The target was a bacterial HepT-like domain-containing protein: MDNKLEAKIANEVSRIDKLLNDSGLLFEVCAAREPDFIEISAAALTLHSFYNGLENIILLIVKNIDGAVEQDSQWHKFLFEQAFKANAKRTALFRADLKEALESYLYFRHFVRHSYGSELDWDRLRPLVEKIREVWDATKADLNNFRQNN

The starting binder was a nanobody, numbered sequentially along its chain: QVQLQESGGGLVQAGGSLRLSCAASGRTSGRYVSGWFRQAPGKEREFVTAILYLFGIINYADSVKGRFTISRDNAKNTAYLQMNSLKPEDTAVYYCAGITALDDDGYHFQIYWGQGTQVTVSS

Folding the sequences together gives this model.
């Protein structure tokens, strides 16, 4: 993996780390009591930015190792699926046992971008907020293994 | 740093109208959320309304639905709360809140609160 690509991946990892660290106090408040709507909104923005950052990492790898990526209406799902597949040029990015957990963040992104008047509620966000640090730590470990072996 | 300042509060008769303003200053590009909360004496702060711009969601508390309208003027970095058919139970200090981007990439944002403006509705 060339030094330019590695530097870009490292930068995205660092920005996701900062996003989640900066959200730490918000998440503590949300765990201690039912959050108000401004806190729910902030949590939703954190979850959305988390998946976008992860997707940027996947896009960097797929575009620079596998080749051009068409950005049609299905490219989010395409990129997600590529993260769990090996090919002649690279290994899979992530272990298969992370797929269900990561997919829930993709589904949340899809939901909020395609809602048309649906109320944003805490019951939908809570499991994602509660697991996000554990999920990111596991994802980051797999990504580090990929970066060392490719 | 973003600063939020409410204005437009005052004394009004029941059935009347007021329009509150929340002017934002400082770094105001990438405003993701504008919202209004209120607190009556001896009561907990309660949600009134918010717009979550990034997702196209507008939410109103049941107690104000159909009477209050949230809106904004992007050129002036100002959010508004139009309050119609006011009732004595709408008497409270009204606070604006917002979530604003701290960078252009969407990785950093922060919640900001105004100082509050008094609304008093007499019977």

Every structure and outcome here was computed, with no affinity measured at the bench.

The first trial combined Y32Q in CDR1 with L54K and I57V in CDR2, and predicted affinity fell below that of the parent sequence. Q32 lay against target L45 as the tyrosine had, K54 moved closer to that leucine, and V57 still only grazed target S118. Binder F109 slipped off target T46, but these small shifts did not clearly explain the decline.

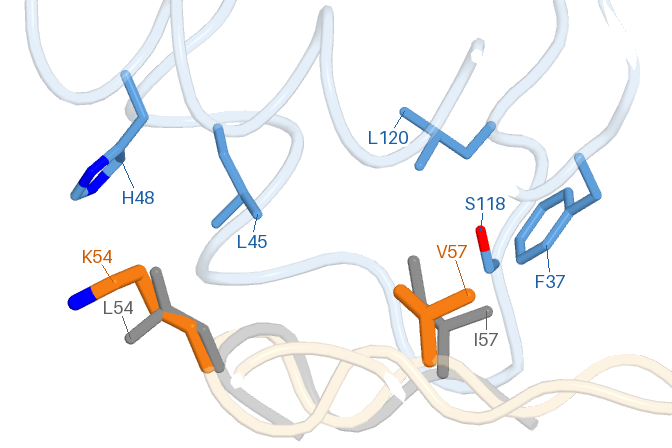
I57V and L54K near target L45, H48 and S118, with old side chains gray, new ones orange and target residues blue. Only one of the repeated predictions is pictured each time, with dashes for its possible hydrogen bonds; some don't hold up in repeat predictions, and the text doesn't count them.

Bearing Y32G and the CDR3 swap D105L, the binder was predicted to bind far less strongly. Glycine left little to cover target L45. Leucine still touched target R15 but could not replace the aspartate's salt bridge, so both swaps plausibly cost something.

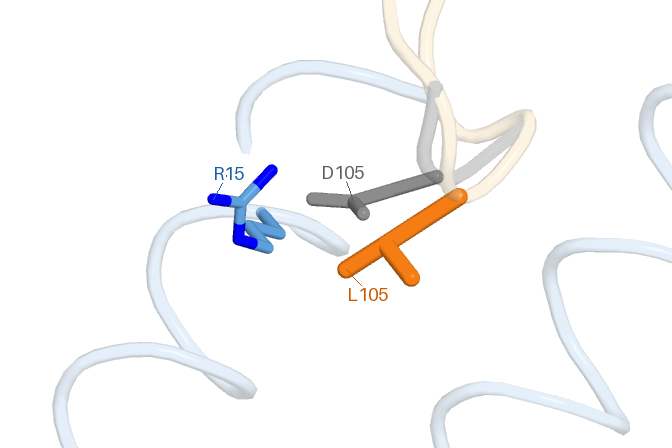
D105L beside target R15.

Next came I99L, Y107F and F109W in CDR3, which badly underperformed the parent sequence in the model. I99 had nestled among target I38, S41, A42 and L45, whereas leucine held only A42. Without a hydroxyl, F107 lost the hydrogen bond to target E12, and W109 traded target T46 for L26. Side-chain shape and polar detail seemed to matter even between close relatives.

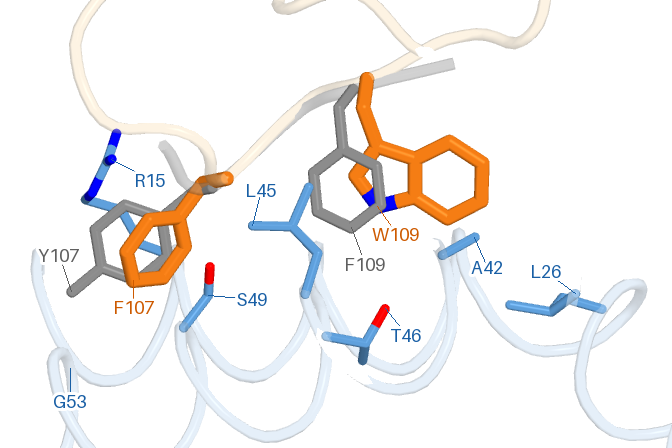
Y107F and F109W with target R15, L26, A42, L45 and S49.

With V33L in CDR1, F55A and D105Y, predicted affinity dropped steeply, and the model could not place the binder reliably. In the parent sequence, V33 touched target I38, while F55 in CDR2 covered target A44, L45, H48 and V112. Shrinking that ring while removing the charge facing target R15 probably weakened separate anchors at once.

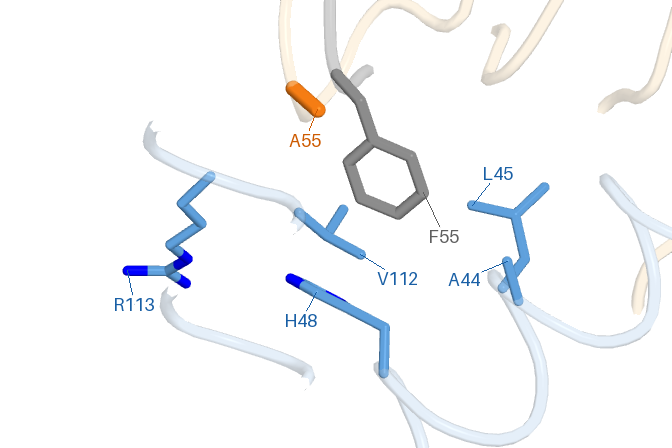
F55A near target A44, L45, H48 and V112.

Carrying L54V, F55M and A97I, the binder was again expected to bind much more weakly, with no dependable pose. L54 had been peripheral. Flexible methionine may have been a poor substitute for the flat ring at 55, or isoleucine may have crowded target I38, where the small A97 of CDR3 had fitted.

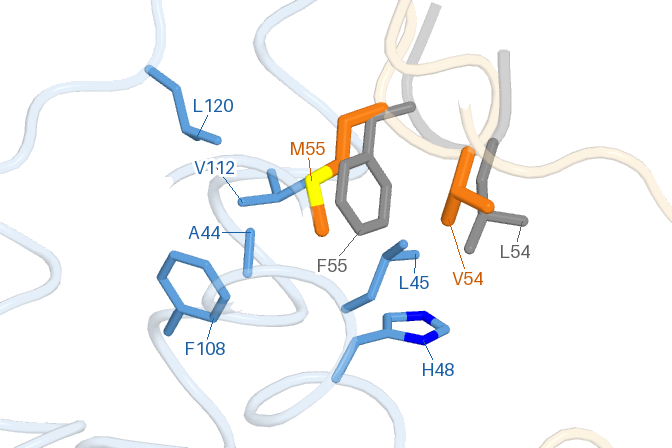
F55M and L54V near target L45, H48 and V112.

The neighboring swaps D105N and G106S left the binder behind the parent sequence in the prediction. Asparagine, similar in size to aspartate but neutral, gave up the salt bridge and only brushed target R15. Serine lost the hydrogen bond that glycine's backbone had made to target S49. Either loss could have loosened CDR3.

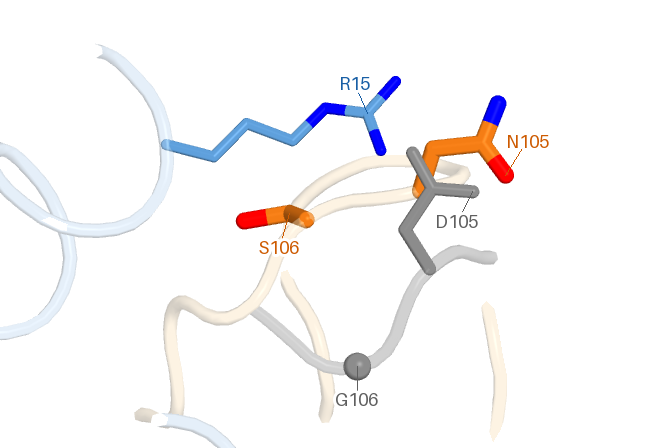
D105N and G106S near target R15.

For F55Y, Y107D and H108P, the computed result was a decline in affinity. Y55 formed a hydrogen bond to target H48 but left A44 and L45. D107 abandoned the tyrosine's site along target R15, I16 and G53, perhaps repelled by nearby target E12. P108 touched target D22 where histidine had touched K18, and binder G106 lost its backbone bond.

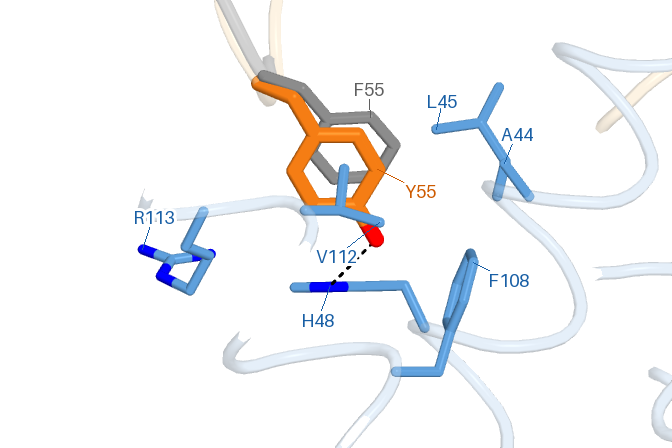
F55Y among target A44, L45, H48 and V112.

With F55H, G106N and Y107W in place, modelled binding was far weaker. The smaller, more polar H55 hardly reached the phenylalanine's patch, and N106 lost the bond to target S49. Tryptophan packed broadly and made hydrogen bonds to target S49 and the backbone of target R15, though not to E12. Those gains evidently did not cover the losses.

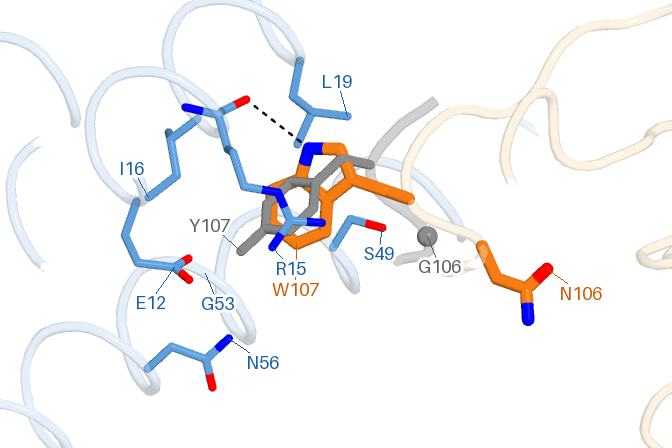
Y107W and G106N with target E12, R15, I16, L19 and S49.

A variant carrying L54I, F55W and Y107V also trailed the parent sequence computationally. I54 stayed marginal, and W55 kept the phenylalanine's contacts while adding target R113. The likelier problem was V107, too short to fill the tyrosine's site or reach target E12. Binder G106 again let go of target S49.

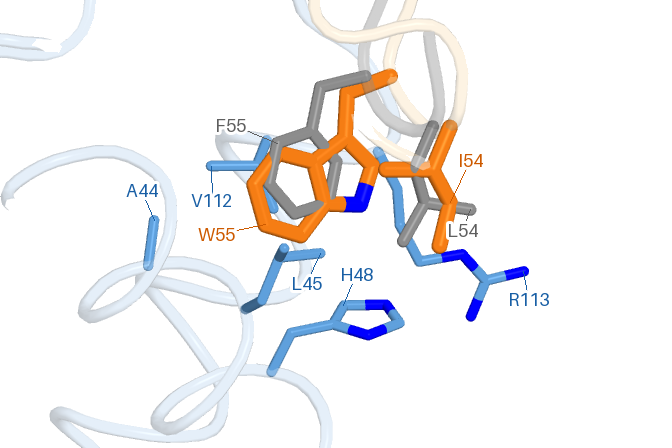
F55W and L54I near target L45, H48, V112 and R113.

R31I in CDR1 and L52N in CDR2 raised predicted affinity, and this design became the parent sequence. Position 31 had no lasting contact before or after, and N52 touched target S41 more lightly than leucine had. Binder I57 picked up target L120, and binder I111 picked up target I38. The benefit may have been indirect, since the swapped residues' own contacts did not explain it.

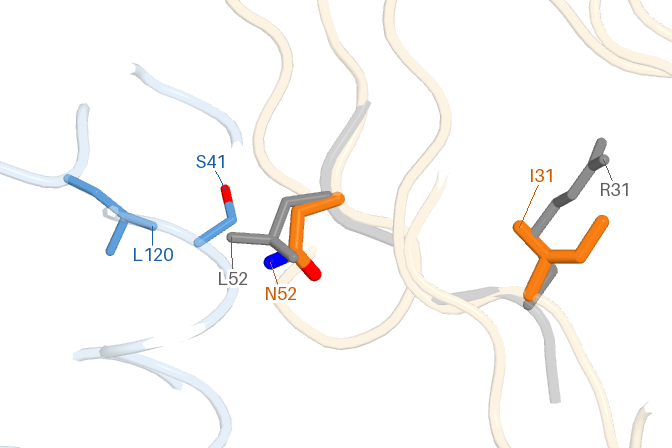
L52N and R31I, with target S41 and L120.

Once N52D, G98D and G106M were added, the binder was predicted to bind much less strongly. D52 only skimmed target F37, S41 and L120, and D98 in CDR3 brought a charge to the edge of target I38. M106 kept the backbone bond to target S49 and reached H48. Binder A97 and I111 both left target I38, suggesting that acids disturbed this greasy patch.

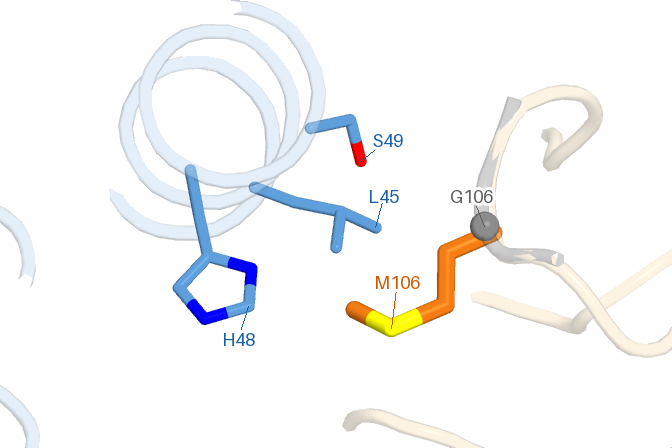
G106M beside target L45, H48 and S49.

The combination of N59D, Y107P and F109L fell far short of the parent sequence in the model and gave no trustworthy pose. N59 in CDR2 had packed against target F37 and hydrogen-bonded to E119, which an aspartate would tend to repel. The other swaps removed aromatic rings, including the one lying across target L19, A42, L45 and T46.

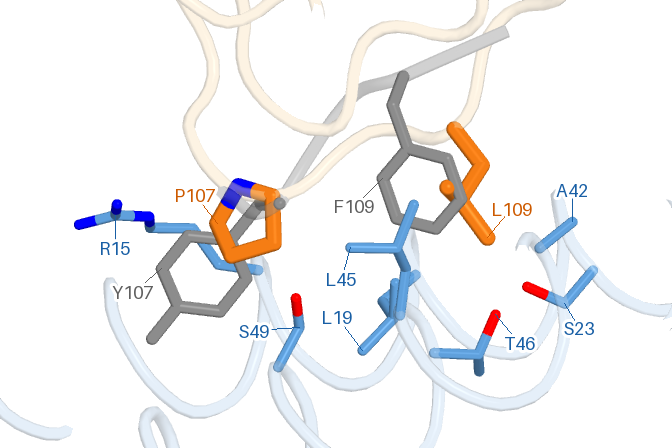
Y107P and F109L near target R15, L19, A42 and L45.

Y32D and L54D brought a large decline in computed affinity. D32 retained little of the tyrosine's contact with target L45, while D54 moved against it, and binder F109 lost target A42 and T46. Carboxylates are costly to strip of water, so flanking a leucine with them was probably unfavorable.

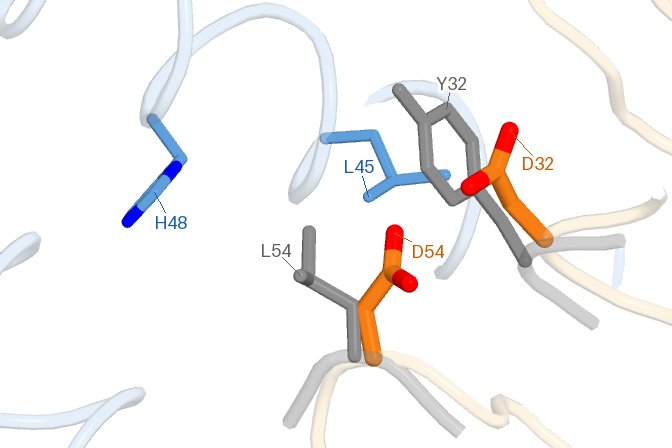
L54D and Y32D near target L45 and H48.

Bearing G106T, Y107S and F109M, the binder was expected to bind far more weakly, and its placement was uncertain. Serine could hardly span the tyrosine's site from target E12 to G53, methionine replaced the ring over target L45, and threonine may have restricted the backbone next to target S49.

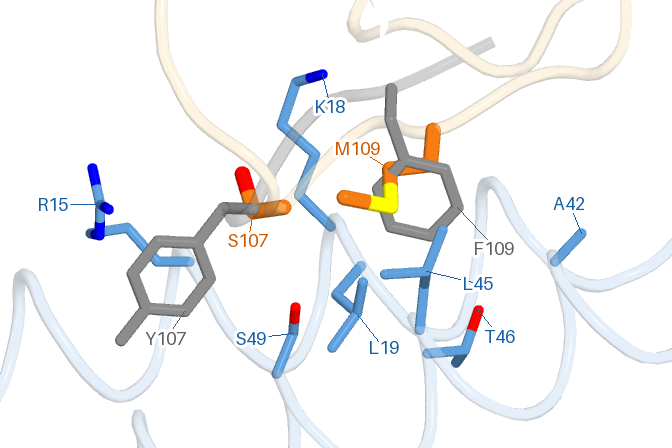
Y107S and F109M near target R15, L19, A42 and L45.

The trial of L54K, H108S and I111L outperformed the parent sequence in the prediction, and all three swaps were kept. K54 packed on target L45, which leucine had only grazed, probably using the hydrocarbon stretch of its long side chain. S108 released target K18, and L111 in CDR3 held target I38 but not A42. Binder N52 gained a hydrogen bond to target S41, another possible source of the improvement.

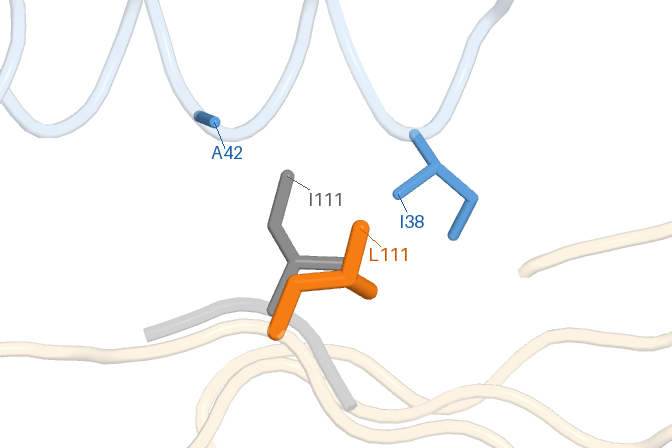
I111L beside target I38 and A42.

With Y32Q, I57V and the CDR3 swap T100V, predicted affinity improved, giving a new parent sequence. Q32 preserved the contact with target L45, V57 kept target F37 while exchanging L120 for G117, and position 100 stayed clear of the target. Binder V33 and I99 gained target S41, though I99 left L45. Y32Q, L54K and I57V had together lowered the prediction in the first trial, so their value apparently depended on the surrounding sequence.

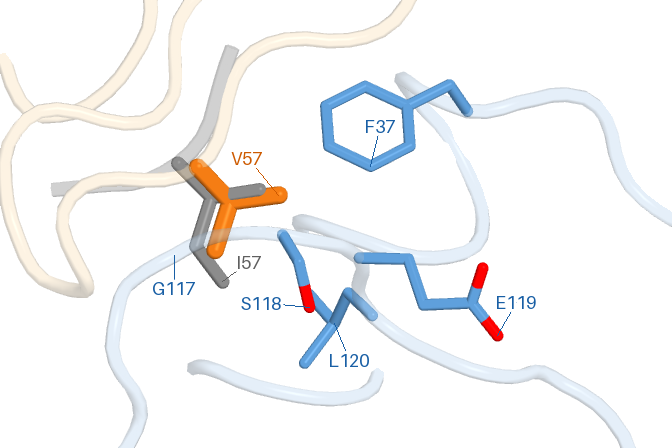
I57V near target F37, G117 and L120.

Given F55R and S108R, the binder was modelled as binding far less strongly, without a credible pose. Arginine put a charge on the largely nonpolar patch that F55 had covered. At 108, where serine had brushed target K18 and D22, it may also have met repulsion from the lysine.

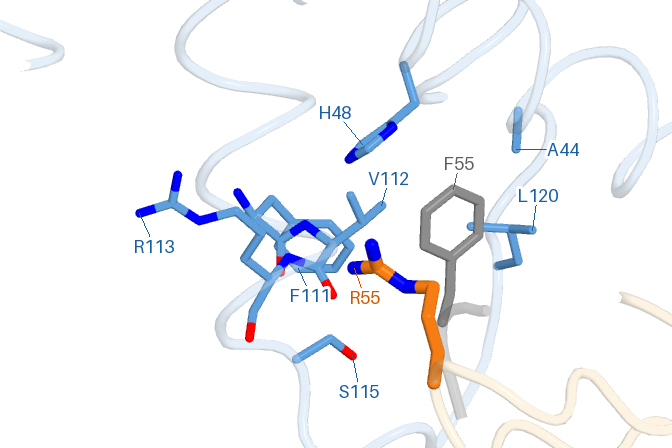
F55R near target A44, H48, V112 and R113, with the variant laid onto the earlier design's pose.

A design with A50I in CDR2, F55G and Y107K greatly underperformed the parent sequence in the model and could not be positioned with confidence. Isoleucine added bulk where alanine had fitted against target F37 and I38. The other swaps stripped the rings from the sites at target V112 and I16, probably removing much of the grip.

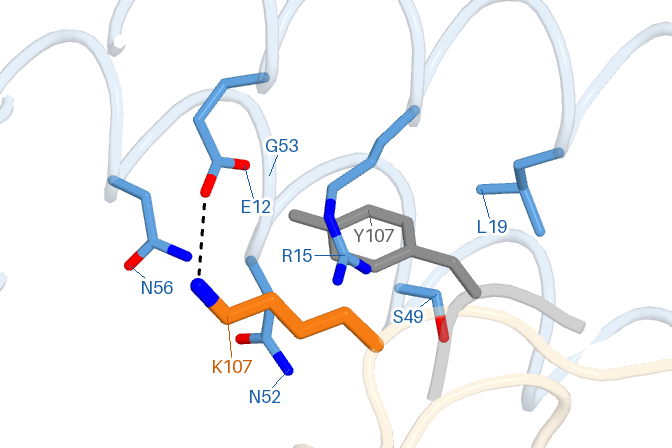
Y107K near target E12, R15, L19 and G53.

The best design overall carried R31I, Y32Q, L52N, L54K, I57V, T100V, H108S and I111L. It had a confidently modelled interface and was predicted to bind far better than the start: QVQLQESGGGLVQAGGSLRLSCAASGRTSGIQVSGWFRQAPGKEREFVTAINYKFGVINYADSVKGRFTISRDNAKNTAYLQMNSLKPEDTAVYYCAGIVALDDDGYSFQLYWGQGTQVTVSS

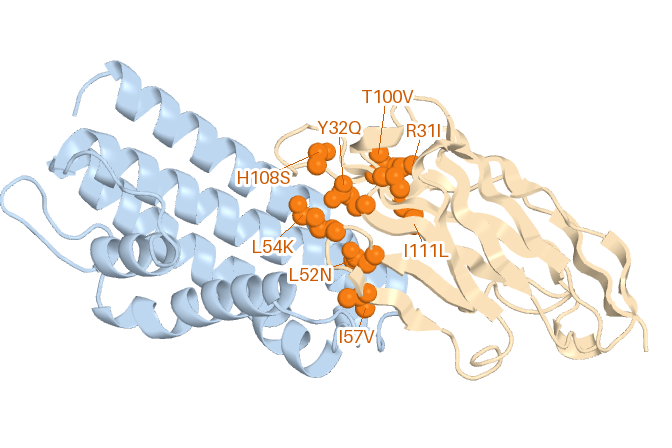
The final complex, with the target pale blue, the binder pale orange and side chains that differ from the start as orange spheres.

For this target, the predictions favored keeping the anchors and adjusting their surroundings. The apparent anchors were binder F55 on target A44, L45, H48 and V112, and binder F109 on target L45. Binder Y107 lay along target R15 and I16 while hydrogen-bonding to E12. Aspartates at binder 103 and 105 paired with target R15, and glycine at binder 106 offered its backbone to target S49.

Around target F37, I38, S41 and A42, the favored design used nonpolar side chains: framework F37 and F47, compact V33, A50 and V57, and branched I99. Neutral binder N52 supplied a hydrogen bond to target S41, and the long polar side chains of binder Q32 and K54 suited the edge of target L45.

The predictions disfavored designs that replaced the rings at binder 55, 107 or 109, even with other aromatics, or that removed the charge at 105 or placed acids beside target I38 and L45. Because every trial combined swaps, these preferences remained inferences about individual positions.